Designing a nanobody against archease

The target was archease from Methanocella: MDMKRFEYLEHTADAEFIAYGRTVDEAFENSALAMASLMVDPATVSASVEKDVELTGDALDMLLYDWLSELLYIFEVDRLVFGRFGVHVTEGGEYSLKAKVWGESIEKHPDVFLHIKAVTFHGLRFEKRNNIYEAQVVLDI

The starting nanobody, numbered sequentially like the target, was: EVQLVESGGGLVQAGGSLRLSCVASGINSSLIHGAWYRQPPGNERDWVATIFFRFTRYADSVKGRFTVSRDNAKNTLYLQMNSLEPEDTATYYCWDIENMIWGQGTLVTVSS

The two are predicted to dock like this:
């Protein structure tokens, strides 16, 4: 039985999801996929543009916040949408995230759906439950 | 396993209407974030409409004629198609964005 990558939760004003992973890397990748899926259909996004992301942080929930916020920044500033993500998180004195993201110009996507204003701290959670990592995020739309 | 089954396609005269249904079944199925695509004969699959809870968006070619909706209690996504034109002839596919799966499709043929 394949593990569910993410699910959306009903929210009165915003968008909320829980993303899952057997590893921290996978949960971060699936969080990005959940967020990107609100803006475009990832299946239609080519991998013609690659971006690198490097971040550090003291806690995984804050690193998750920074990860998604950086992706949103790239979407807004560079006018790129992404459909594929490769994340590697390592733990030393602090957490280190190195990622590659693949996508293309937003202008090739007439199916662009929701505008995401910000990643929020509201209900932000990253933890391991029953040997599965859970990333719960509320996005301001 | 999540499965999607479309229905409601058929032959209709130009100017007519059809309502397509897509029923989701299986564990973790809901179509809360879903889409309709269509593939005209001999052509690529084109986006038609997307829904996420109360939010909807439409391709320009169908705006004002087609309405996407969802019935939470039945895990069913609908596409109401009005003022059909021969150019709307295509196989219509339901897409579950959350589970990233396609239905098998339902054929709509609009005759002049």
């Amino acid at each position: 039985m394949d593990m569910k990558r993410f699910e959306y939760l009903e929210h009165t004003a915003d968008a909320e999801f829980i993303a899952y992973g057997r590893t921290v890397d996978e949960a971060f990748e699936n969080s990005a996929l959940a967020m990107a899926s609100l803006m475009v259909d990832p299946a239609t996004v080519s991998a013609s543009v690659e971006k690198d992301v490097e971040l550090t942080g003291d806690a995984l929930d804050m690193l998750l916040y920074d990860w998604l916020s950086e992706l949103l920044y790239i979407f807004e500033v560079d006018r790129l949408v992404f459909g594929r993500f490769g994340v590697h998180v390592t733990e030393g004195g602090e957490y280190s995230l190195k990622a590659k993201v693949w996508g293309e110009s937003i202008e090739k996507h007439p199916d662009v759906f929701l505008h995401i204003k910000a990643v929020t701290f509201h209900g932000l959670r990253f933890e391991k439950r029953n040997n599965i990592y859970e990333a719960q995020v509320v996005l301001d739309i | 396993e999540v499965q999607l089954v479309e229905s409601g396609g058929g032959l209709v005269q130009a100017g007519g209407s059809l309502r397509l249904s897509c029923v989701a079944s299986g564990i973790n199925s809901s179509l809360i974030h879903g889409a309709w695509y269509r593939q005209p004969p001999g052509n690529e699959r084109d986006w038609v409409a997307t829904i996420f809870f109360r939010f909807t968006r439409y391709a320009d070619s169908v705006k004002g004629r087609f309405t996407v909706s969802r019935d939470n209690a039945k895990n069913t996504l609908y596409l109401q198609m009005n003022s059909l034109e021969p150019e709307d002839t295509a196989t219509y596919y339901c897409w579950d964005i959350e589970n990233m799966i396609w239905g098998q499709g339902t054929l709509v043929t609009v005759s002049s």

All structures and binding effects described here were predicted by computation, and none was measured in a laboratory.

Candidate 1. The starting design, the first reference, received F53W and T56Q in CDR2. F53 had rested against target L9 and E10, while T56 only grazed target F113. With these replacements, the prediction was that the binder may well bind far less avidly. No reliable bound arrangement emerged, so the contacts offered no explanation.

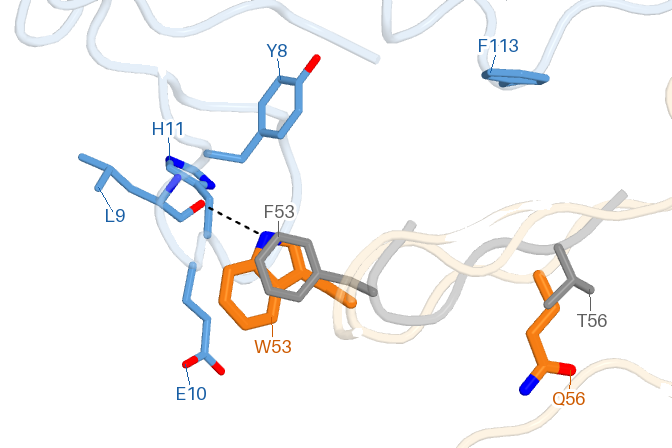
F53W and T56Q near target L9, E10 and F113, with old side chains gray, new ones orange and target residues blue. These views use one predicted model apiece and draw its polar contacts as dashes; the text follows the consensus of the predictions, so the two can differ.

Candidate 2. F53W was paired with F55L, also in CDR2, where F55 had lain against target F113, L114 and I141. The predicted hold on the target loosened sharply. The complex could not be modelled with confidence. Leucine may have covered that hydrophobic patch less well than a ring, although the tryptophan could also have been responsible.

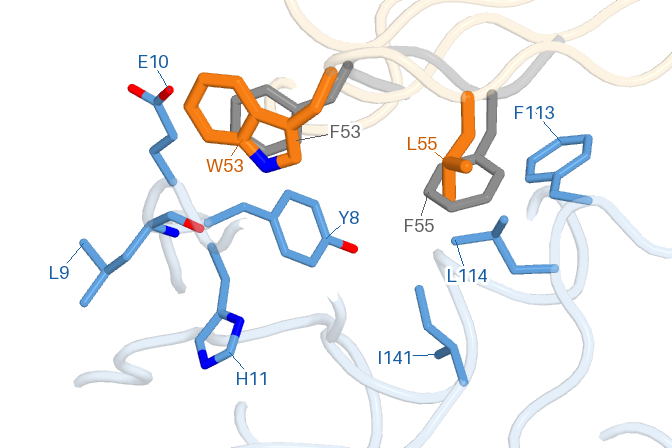
F53W and F55L with target L9, E10, F113, L114 and I141.

Candidate 3. F53W was combined with N99Y in CDR3, where N99 had brushed target K4 and R5. The computed binding verdict: worsened. W53 still met target L9 and E10, and Y99 leaned on K4, but binder F52 lost contact with target F113. The added bulk may have disturbed the seating of CDR2.

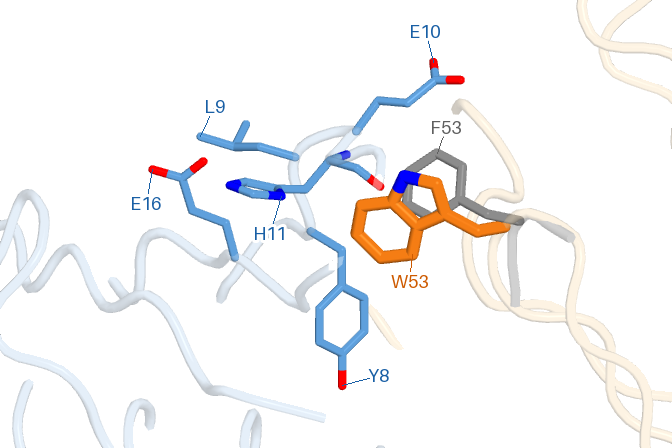
F53W beside target Y8, L9, E10 and H11.

Candidate 4. The replacements were N28I in CDR1 and R57I in CDR2. N28 had touched target K4, while R57 had lain on target F113 and hydrogen-bonded to the backbone of V112 and F113. Predicted binding deteriorated greatly, and the binder's placement was uncertain. An isoleucine side chain cannot donate hydrogen bonds, which made position 57 a plausible cause.

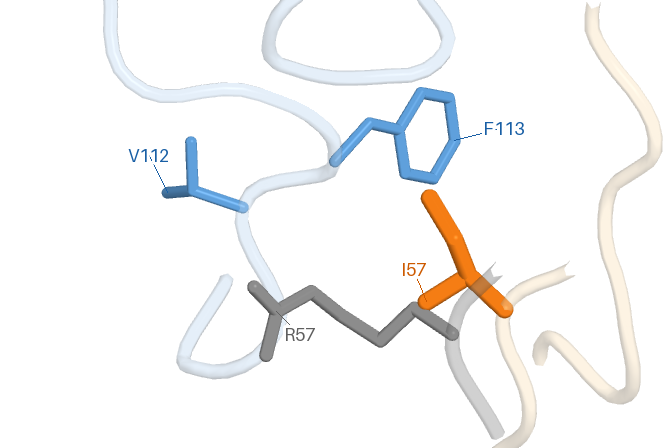
R57I beside target V112 and F113.

Candidate 5. CDR3 received E98Q and M100D. E98 had run along target F6, E7 and Y8, bonding to the Y8 backbone but sitting near the like charge of E7. M100 had touched target R5, L33 and P42. The computed result was a large loss relative to the reference, with no dependable model of the complex. Aspartate may have suited methionine's partly hydrophobic site poorly, but neither replacement was tested alone.

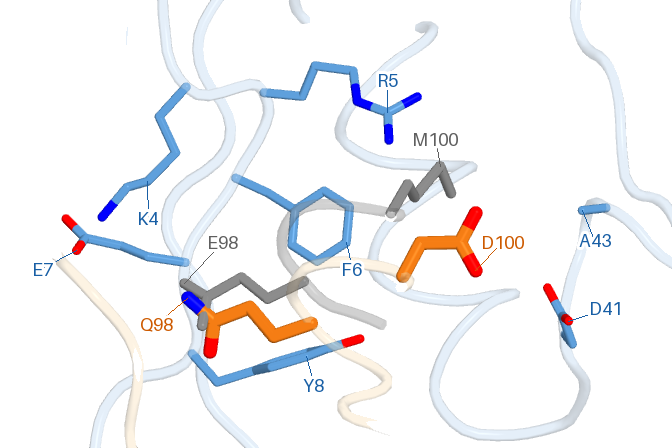
E98Q and M100D with target R5, F6, E7, Y8 and D41.

Candidate 6. Consider F53M with R57I, which altered the residues facing target L9 and E10 and target V112 and F113, respectively. The pair was predicted to worsen binding severely, and no trustworthy complex was obtained. R57I had now accompanied a large loss with different partners, strengthening the suspicion that its backbone hydrogen bonds mattered.

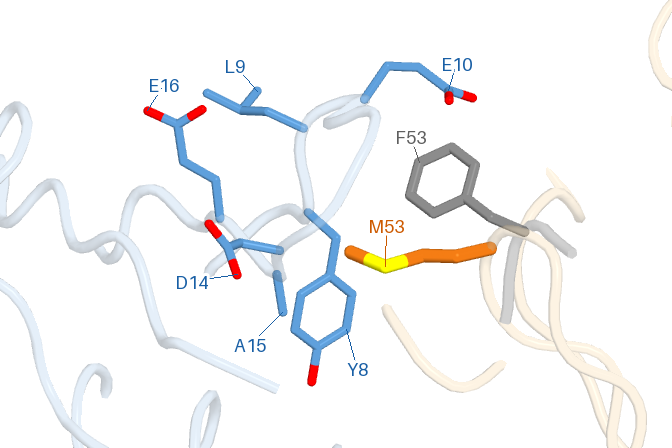
F53M among target Y8, L9, E10 and D14.

Candidate 7. N28T changed the residue touching target K4, and F53Q the ring against target L9 and E10. The prediction was that this binder may well bind more avidly, and it became the reference. T28 only skimmed K4, while Q53 hydrogen-bonded to the backbone of target H11 and D14. Binder I32 gained contact with target Y8 and E10, and R57 with D111, although binder W47 left target P110 and W95 left D41. An amide probably suited the available backbone groups better than a ring did, but N28T may have contributed.

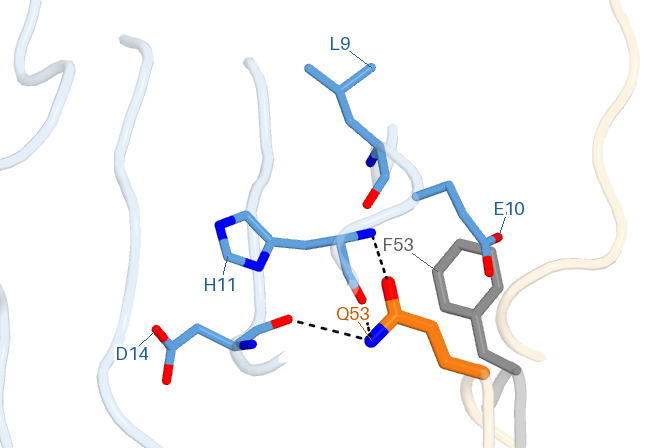
F53Q with target L9, E10, H11 and D14.

Candidate 8. CDR2 received F52H and R57V. F52 had nestled among target Y8, A15, L38, F113 and L114, while R57 touched D111 and F113 and bonded to the V112 backbone. The modelled hold loosened drastically, leaving no credible bound arrangement. Either a polar ring in a hydrophobic pocket or the lost hydrogen-bond donor could have explained it.

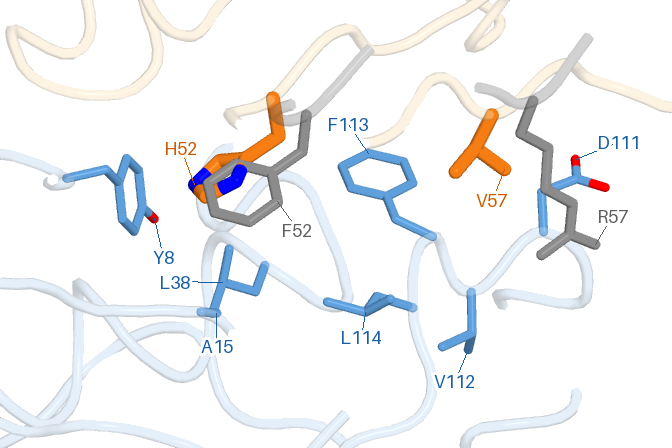
F52H and R57V with target Y8, L38, V112, F113 and L114.

Candidate 9. F55I replaced the ring against target L114 and I141, and R57Y the arginine reaching the target V112 backbone. The predicted verdict on binding: much worsened. The binder could not be placed reliably. Position 55 may have needed a flat ring, or position 57 a flexible cation, and this pair could not separate those explanations.

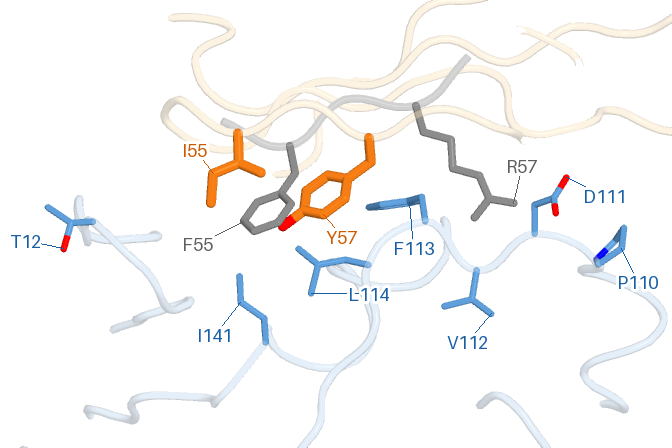
F55I and R57Y with target V112, F113, L114 and I141.

Candidate 10. H33L in CDR1 was combined with E98Q. H33 had touched target Y8 and F113 and bonded to the S37 backbone. E98 had contacted target F6, E7 and Y8, with a salt bridge to K4 and a hydrogen bond to the Y8 backbone. Predicted binding improved, giving a new reference. Binder L33 fitted against target Y8, S37, L38 and F113, while Q98 kept only F6 and Y8. Binder W47, F55 and R57 gained contact with target P110, F113 and V112, respectively, whereas I32 lost its contacts and Q53 its bond to D14. Leucine plausibly filled the hydrophobic site better, though its effect was not isolated.

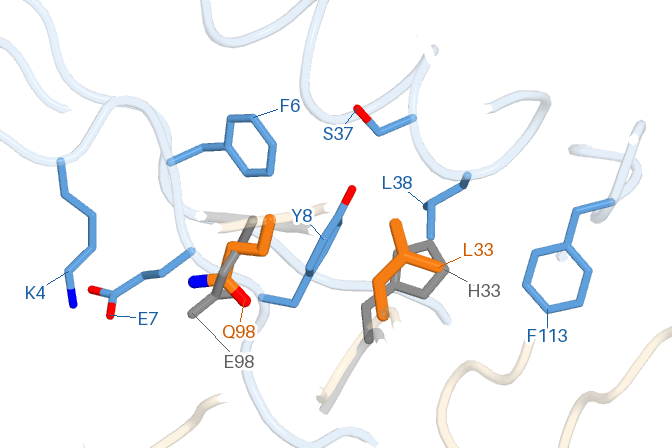
H33L and E98Q with target K4, F6, Y8, S37, L38 and F113.

Candidate 11. L33K replaced the leucine among target Y8, S37, L38 and F113, and T50V the CDR2 threonine touching F113. The predicted result was a heavy loss relative to the reference. V50 still met F113, but K33 gave up L38 and F113, keeping Y8 and bonding to the S37 backbone. As with histidine, a polar bond there seemed a poor substitute for hydrophobic contact, although T50V could have shared the blame.

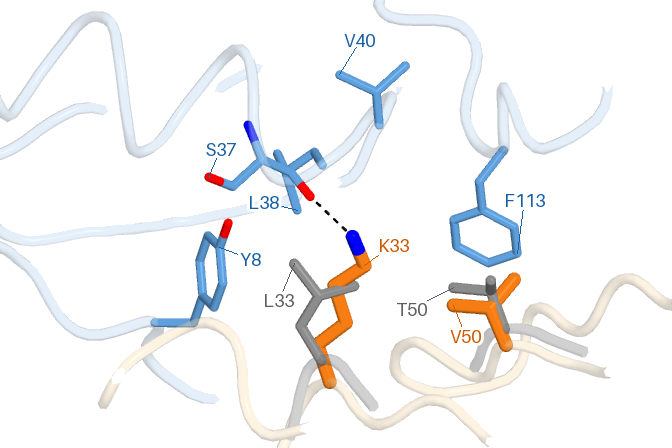
L33K and T50V with target Y8, S37, L38 and F113.

Candidate 12. Consider L33V, at that same site, with M100L, where methionine now touched only target R5. These replacements were expected to worsen binding markedly. V33 reached only target Y8, L100 scarcely met R5, and binder F55 lost target F113. A new salt bridge from binder R70 to target E10 and a contact from binder I97 to target S37 did not compensate. Valine was probably too short to fill the site, though M100L may also have hurt.

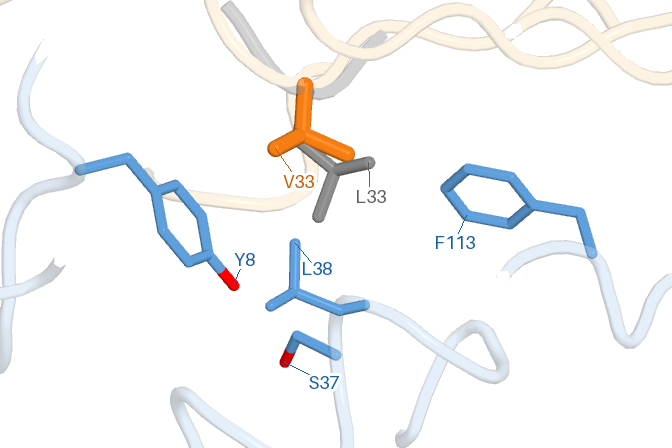
L33V with target Y8, S37, L38 and F113.

Candidate 13. G34A altered a CDR1 residue with no steady target contact. It came with R57K, where arginine had lain against target V112 and F113 and bonded to the backbone of P110 and V112. In the prediction, this binder may well bind more avidly, and it became the reference. K57 preserved those interactions and A34 stayed clear of the target, so the contacts did not explain the gain. Alanine may have steadied the nanobody itself.

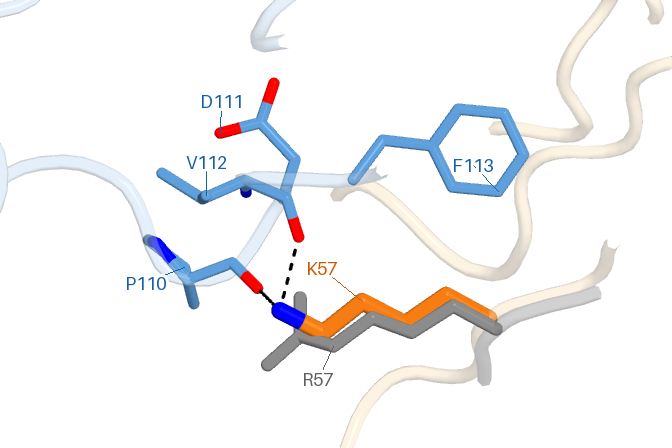
R57K beside target P110, D111, V112 and F113.

Candidate 14. F52E changed the ring enclosed by target Y8, A15, L38, F113 and L114, and F55Y the ring on F113, L114 and I141. The predicted hold loosened greatly, and no convincing complex emerged. Burying a carboxylate among hydrophobic side chains is usually costly, so F52E was the likelier cause.

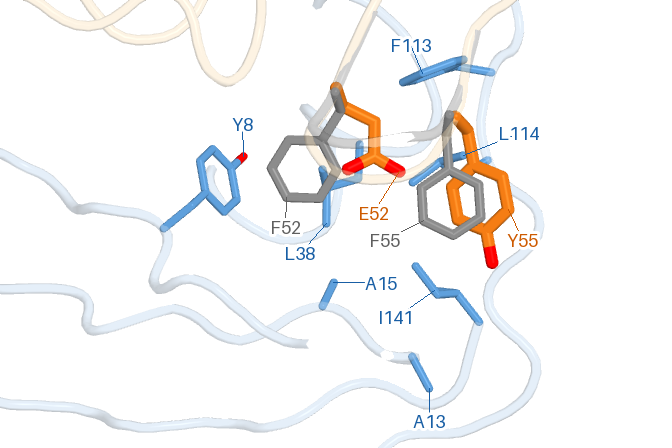
F52E and F55Y, laid onto the earlier design's pose, with target Y8, A15, L38, F113, L114 and I141.

Candidate 15. F55Y, facing target F113, L114 and I141, was paired with Q98E. Q98 had touched target F6 and Y8 and bonded to the F6 backbone. The computed binding verdict: steady, so the reference was retained. Y55 kept the phenylalanine's contacts, and E98 still met F6 and Y8 while its backbone bonded to target R5. This tolerance pointed to F52E as the problem in candidate 14, and suggested that H33L mattered more than E98Q in candidate 10.

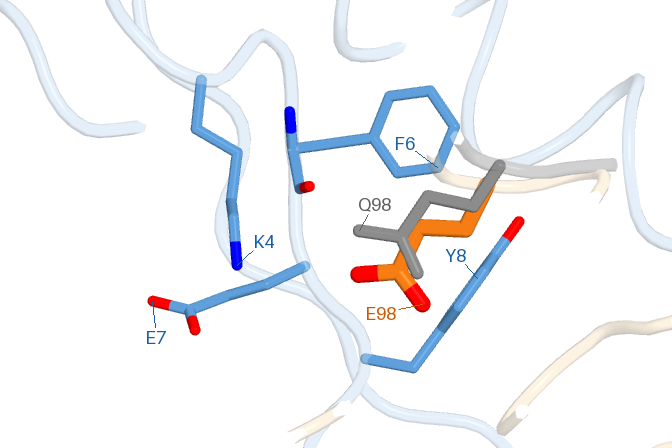
Q98E beside target K4, F6, E7 and Y8.

Candidate 13 was the best overall, with a confidently modelled interface and predicted binding far better than that of the starting design. It carried N28T, H33L, G34A, F53Q, R57K and E98Q: EVQLVESGGGLVQAGGSLRLSCVASGITSSLILAAWYRQPPGNERDWVATIFQRFTKYADSVKGRFTVSRDNAKNTLYLQMNSLEPEDTATYYCWDIQNMIWGQGTLVTVSS

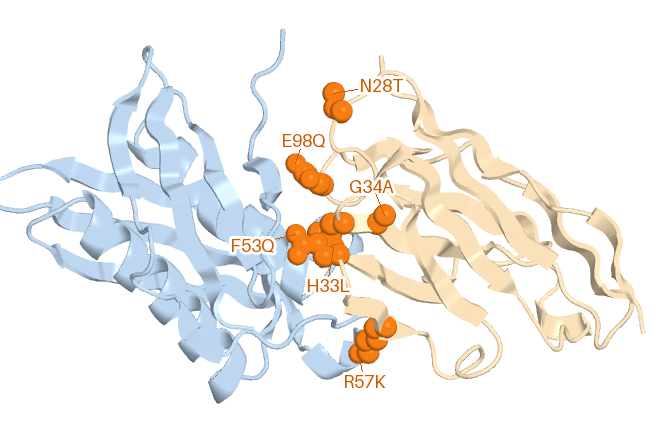
The final complex, with the target pale blue, the binder pale orange and side chains that differ from the start as orange spheres.

The predictions favored a hydrophobic core against target Y8, L38, F113, L114 and I141, supplied by binder leucine at 33, phenylalanine at 52 and an aromatic ring at 55, with T50 alongside. Around this core, they favored hydrogen bonds to the target backbone. In the final model, binder Q53 bonded to target L9, R54 to T12, K57 to P110 and V112, and Q98 to F6, although glutamate also appeared acceptable at 98. Binder W47 covered target P110 and D111, while W95 and I97 met target D41.

The predictions argued against short or charged side chains at binder position 33, polar ones at 52, tryptophan at 53, aliphatic ones at 55 and uncharged ones at 57. Both replacements of M100 also accompanied large predicted losses. Because all replacements came in pairs, these preferences remained inferences about each position.